The target is a bacterial translation elongation factor EFTu/EF1A C-terminal domain-containing protein.

Target sequence: MSHFHRPPDVEALVEFLPTSEGGKERSVRSGYRPNHLVAQNLLTSGHHEYLDKESVAPGESAKAQIWFLSPEQYPGCMWEGRVVRVQEGSRLVGHATITKVLNALLEKI

Starting nanobody, numbered sequentially like the target: EVQLVESGGGLVQPGGSLRLSCAASGRISSILFMGWYRQAPGKGRELVAGIGGRSGLTGYADSVKGRFTISRDNAKNTLYLQMNSLRPEDTAVYYCAFTLANDDPNAVDNPEYWGQGTLVTVSS

Modelled complex:
Amino acid sequence: MSHFHRPPDVEALVEFLPTSEGGKERSVRSGYRPNHLVAQNLLTSGHHEYLDKESVAPGESAKAQIWFLSPEQYPGCMWEGRVVRVQEGSRLVGHATITKVLNALLEKI
Amino acid sequence: EVQLVESGGGLVQPGGSLRLSCAASGRISSILFMGWYRQAPGKGRELVAGIGGRSGLTGYADSVKGRFTISRDNAKNTLYLQMNSLRPEDTAVYYCAFTLANDDPNAVDNPEYWGQGTLVTVSS
């Protein structure tokens, strides 16, 4: 059960880079809160809940629901098929491909 | 530069099947995502099916789950959509799109390449 009081902002296919390609060294679980490059020079954290895996290793992929920190600050930036960089600081660790936009504020018209 | 060409659209009766193809040509770098989209008259473009470029993980719109299957060939330059049990509400122009890795580390959006579309009409 998610502890969030609101629906997720998006659903996404999250693909993590292998460690050998500069990705993470360790697996992640639901509750992982990486940065997402949602606009030019705008990294924002987002909470991941994985729907199809308990643990996601480097080089693996999972379906996720994502809650962004301050979605009102970047309206209209999400659309189905958008591939968003997933980062720890400046380090690319994976990509999130948006498959559903659930928060209408984020939906690109 | 990448060019995408869809084929396989046409007129089909409800319950019928079609297979769409998307042939990619040109300079194809690392593919991040491949998708089939559709746009019905008076509606926005929607993602119907997608496949992760590295993982091969597939996703489907709820309206097509169990009826449509996305796949790619071994060369990863051709994307397919097998459409079974077609319904009148599947009538739309279908587009394929590829998203490639961006060479610019400061770019927000990865480049997307789109086909011209192929019309699918499901009617008795």

All structures and binding effects described here are computed rather than measured.

Problem: What happens when the nanobody takes F33E in CDR1 and V108F in CDR3?

Solution: The pair is computed to be strongly unfavorable. In the template, the best design so far, Phe33 rests on target Gly81 and Thr97, and Val108 on target Ala39 and Gln40. The variant has no reliable pose. Burying a charge or adding bulk could each be responsible.

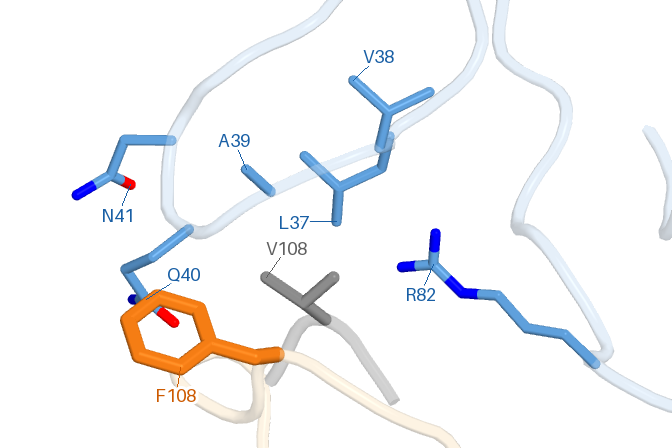
V108F overlaid on the template pose near target Ala39 and Gln40, with the old side chain gray, the new one orange and target residues blue. Only one of the repeated predictions is pictured each time, with dashes for its possible hydrogen bonds; a bond that most other predictions lack is treated as absent in the text.

Problem: How do R54K in CDR2 and V108Q fare?

Solution: They are predicted to diminish binding sharply. Lys54 keeps arginine's salt bridge to target Glu21 but loses the backbone hydrogen bond to Glu15 and the packing on Pro18. Gln108 hydrogen-bonds to target Gln40 and Asn41, yet the pose shifts and binder Asn110 loses its bond to the target's Val83 backbone. New polar contacts evidently need not repay what is lost.

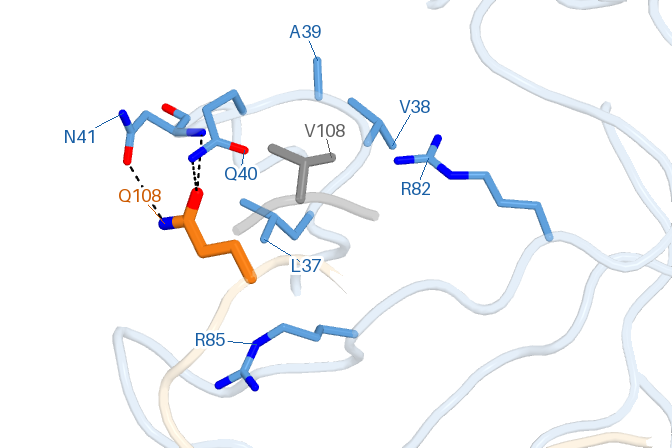
V108Q with target Leu37, Ala39, Gln40 and Asn41.

Problem: What about R54A with N106F in CDR3?

Solution: This variant is computed to be very unfavorable. Alanine cannot form Arg54's salt bridge to target Glu21, while Asn106 only grazes target Gln40 in the template. The pose becomes uncertain, and neither swap can be blamed alone.

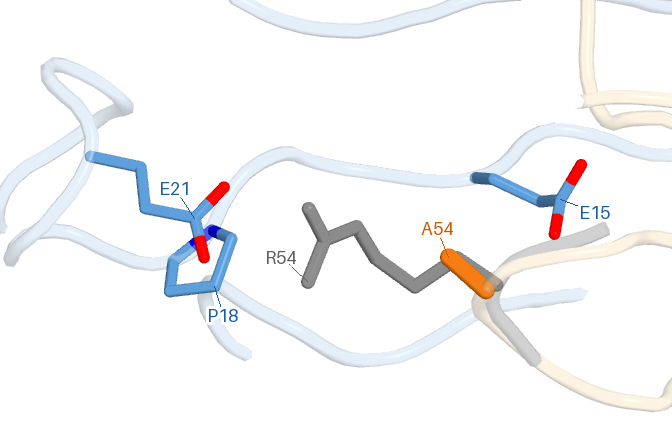
R54A overlaid on the template pose beside target Glu15, Pro18 and Glu21.

Problem: What does F33G do by itself?

Solution: It is predicted to diminish binding greatly. Glycine removes the ring covering target Gly81 and Thr97, and no dependable pose remains. A target glycine leaves room for a ring to lie close, which may explain Phe33's importance.

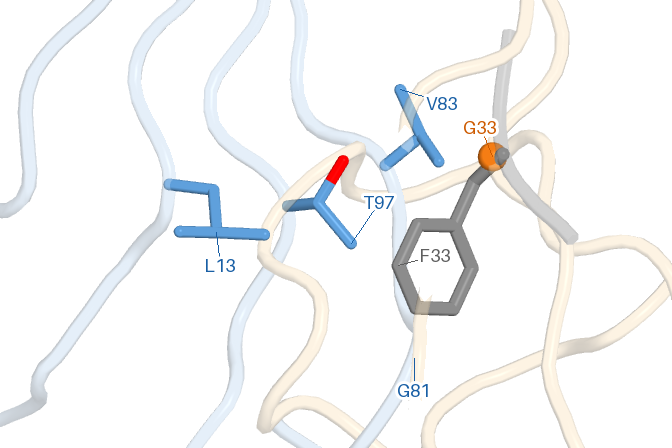
F33G overlaid on the template pose near target Gly81 and Thr97.

Problem: What follows from D109S in CDR3?

Solution: The swap is computed to be highly unfavorable. Asp109 forms a salt bridge with target Arg82, which neutral serine cannot do. The variant's placement is uncertain, suggesting that this charge pair helps anchor the loop.

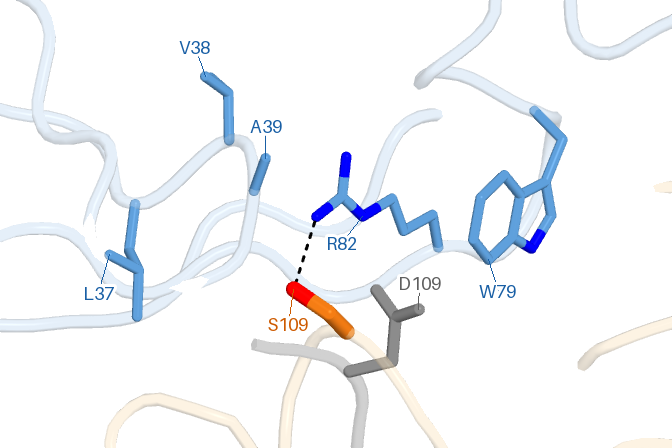
D109S near target Trp79 and Arg82.

Problem: How does CDR3 respond to A101L and N102S?

Solution: Together they are predicted to boost binding, and both enter the template. Neither original residue contacts the target steadily; afterward, Leu101 merely brushes target His95 and Ser102 still has no stable partner. Elsewhere, binder Arg54 leaves target Pro18, binder Asn110 loses its bond to target Val83, and binder Lys65 nears the like-charged target Lys100. These contacts do not explain the gain.

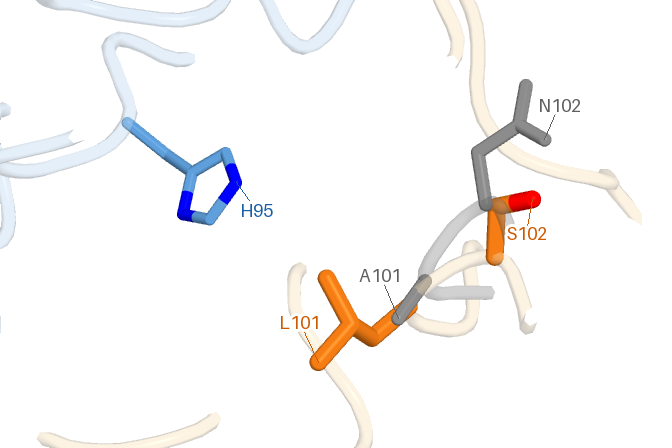
A101L and N102S with target His95.

Problem: Does I31V in CDR1 make a difference?

Solution: Predicted binding is essentially unchanged, so the template keeps Ile31. Neither side chain touches the target consistently, and one methyl group seems to matter little here.

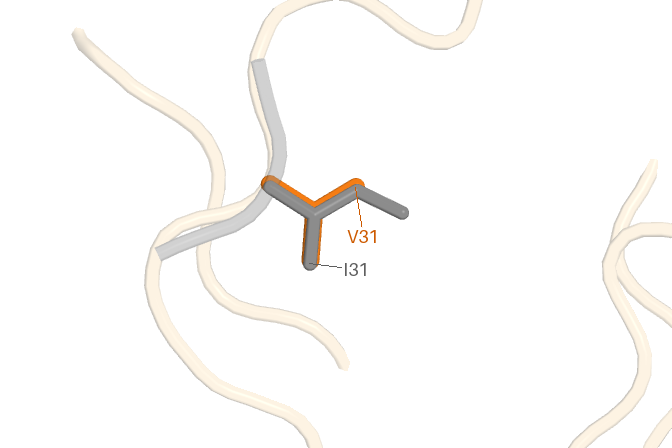
I31V, with no target residue close enough to draw.

Problem: And D103P in CDR3?

Solution: This swap is computed to be favorable and is carried forward. Neither aspartate nor proline makes a lasting target contact. Proline restricts the backbone and might steady the loop, but the contacts offer no explanation.

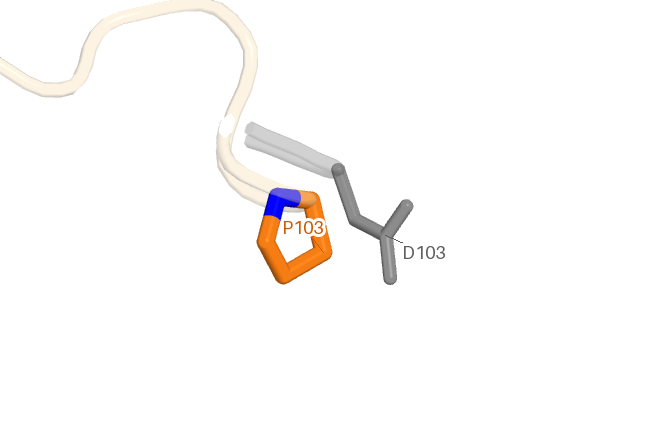
D103P, with no target residue within drawing range.

Problem: What results from F33H with L57R in CDR2?

Solution: The combination is predicted to diminish binding severely. Histidine puts a smaller, polar ring in place of Phe33, while arginine brings positive charge where Leu57 lies against target Leu13, Ser61, Ala62 and Lys63. Either could spoil the packing, and the model finds no trustworthy pose.

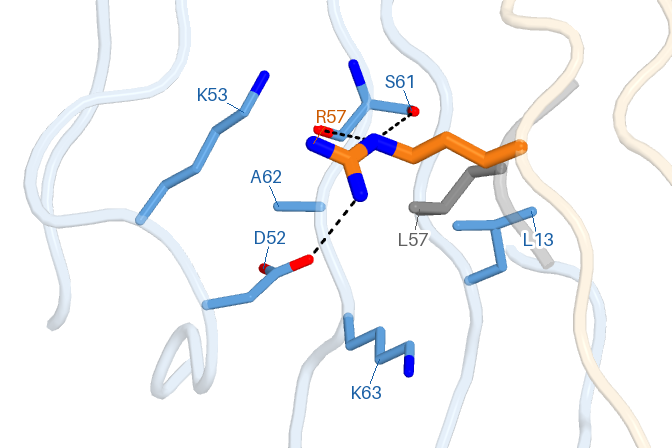
L57R near target Leu13, Ser61, Ala62 and Lys63.

Problem: How does F33Q combine with G52F in CDR2?

Solution: The result is computed to be strongly unfavorable. Phe52 packs against target Leu13, Glu15 and Thr97, where glycine made little contact, but Gln33 only skims target Gly81, Val83 and Thr97. Binder Leu32 also leaves target Val83, and binder Arg54 and Thr58 lose backbone hydrogen bonds. The effect of Phe52 alone remains unknown.

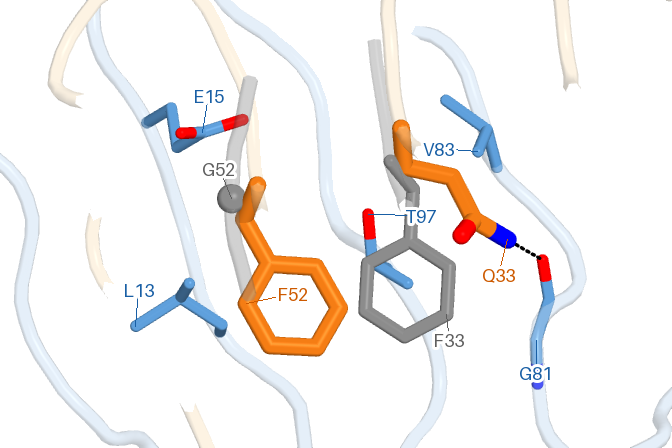
G52F and F33Q with target Leu13, Glu15, Gly81, Val83 and Thr97.

Problem: What do T99F and E112F do in CDR3?

Solution: They are predicted to diminish binding substantially. In the template, binder Thr99 sits against target Val83, and Glu112 lightly touches target Trp79 and Gly81. Two large rings may overcrowd this area, though without a reliable pose that is conjecture.

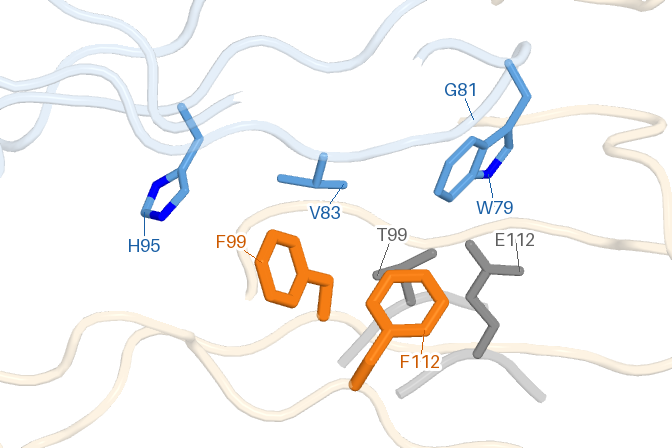
T99F and E112F near target Trp79, Gly81 and Val83.

Problem: Where does F33W lead?

Solution: It is computed to be unfavorable, though less so than F33G. Trp33 retains the packing on target Gly81 and Thr97 and adds Leu13. The extra contact brings no benefit, suggesting that the site suits a ring of phenylalanine's size.

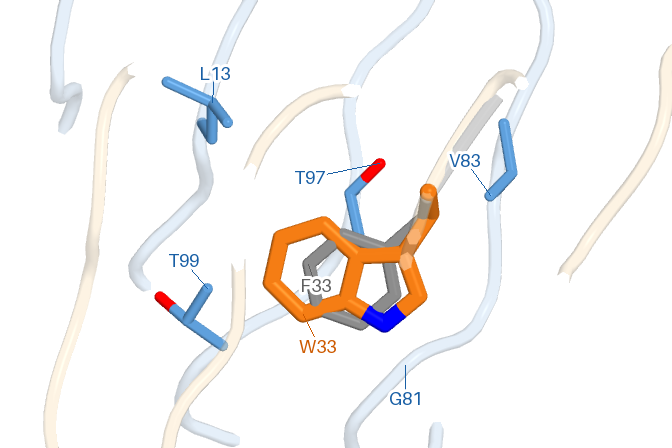
F33W with target Leu13, Gly81 and Thr97.

Problem: What is the effect of S55N in CDR2?

Solution: The swap is computed to be about neutral, and Ser55 stays. Asn55 preserves the backbone bond to target Glu15 and the bond to Ser61, trading a side-chain bond with Glu15 for one to the Gly59 backbone. Binder Arg54 regains target Pro18. The exchanges appear to balance.

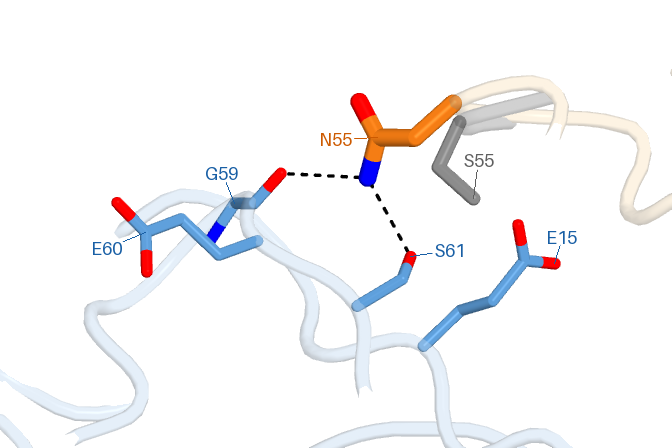
S55N with target Glu15, Gly59 and Ser61.

Problem: How does G52L fare alone?

Solution: It is predicted to boost binding and joins the template. Leucine packs on target Leu13 and Glu15, which glycine scarcely reaches. Binder Arg54 now packs on Glu15 instead of making its backbone hydrogen bond. Filling a gap with a nonpolar side chain probably outweighs that lost bond.

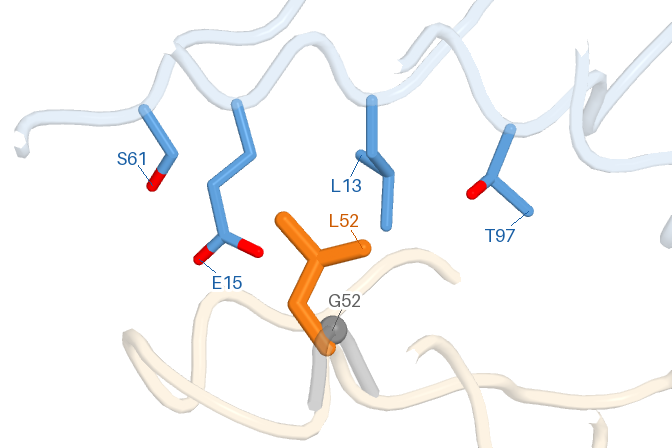
G52L with target Leu13 and Glu15.

Problem: What does D109Y bring?

Solution: The change is computed to be unfavorable. Tyr109 gives up the salt bridge to target Arg82 and leans on Val83. Binder Asn110 gains packing on target Trp79, while binder Val108 loses Leu37. Packing may compensate partly, since serine fares worse, but the charge still seems preferable.

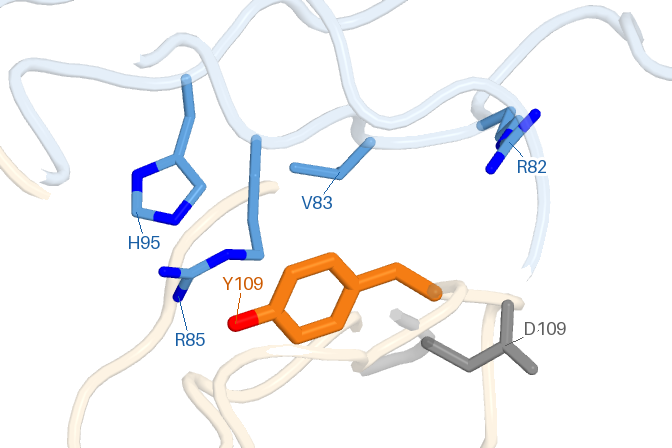
D109Y with target Arg82 and Val83.

Problem: What happens with L52E and T99H?

Solution: The pair is predicted to diminish binding markedly. The nanobody shifts: Glu52 hydrogen-bonds to target Thr44 and Ser45, and His99 just reaches target Arg33 instead of packing on Val83. Binder Phe33 leaves target Gly81, and binder Ser55 loses its bonds to target Glu15. Repulsion between Glu52 and that glutamate could contribute, as could histidine's bulk.

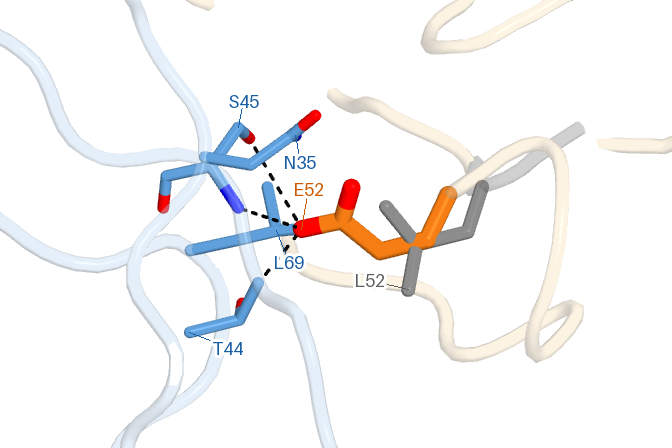
L52E near target Thr44, Ser45 and Leu69, with the old binder overlaid on the new pose.

The best design carries G52L, A101L, N102S and D103P. It is predicted to bind far better than the starting nanobody, with a confidently modelled interface.

Final sequence: EVQLVESGGGLVQPGGSLRLSCAASGRISSILFMGWYRQAPGKGRELVAGILGRSGLTGYADSVKGRFTISRDNAKNTLYLQMNSLRPEDTAVYYCAFTLLSPDPNAVDNPEYWGQGTLVTVSS

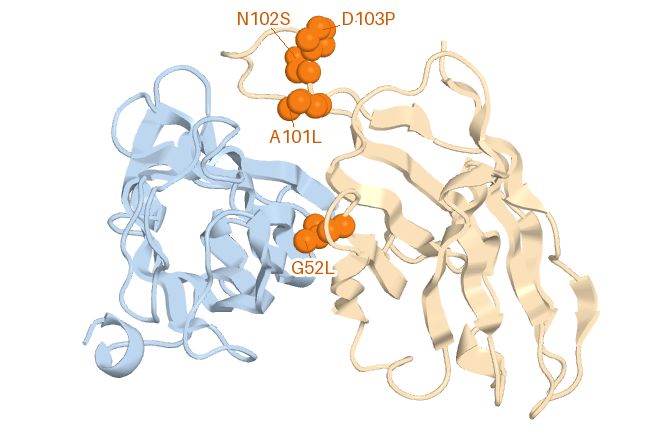
The final complex, with the target pale blue, the binder pale orange and changed side chains as orange spheres.

For this target, the predictions favor phenylalanine at binder position 33, over target Gly81 and Thr97, and aspartate at 109, facing target Arg82. They favor leucine at 52 against target Leu13 and Glu15, and accept serine or asparagine at 55, bonding to target Ser61. Leu101 with Ser102, and Pro103, are also favored despite little direct contact.

The modelled interface further rests on binder Arg54 and Asp62 pairing with target Glu21 and Lys100, and on packing by binder Leu32, Leu47, Leu57, Thr99 and Val108. Of these, positions 54, 57, 99 and 108 change only in paired swaps, so their individual needs remain uncertain. The predictions argue against removing or enlarging the ring at 33, neutralizing 109, and accepting new hydrogen bonds at the cost of the established pose.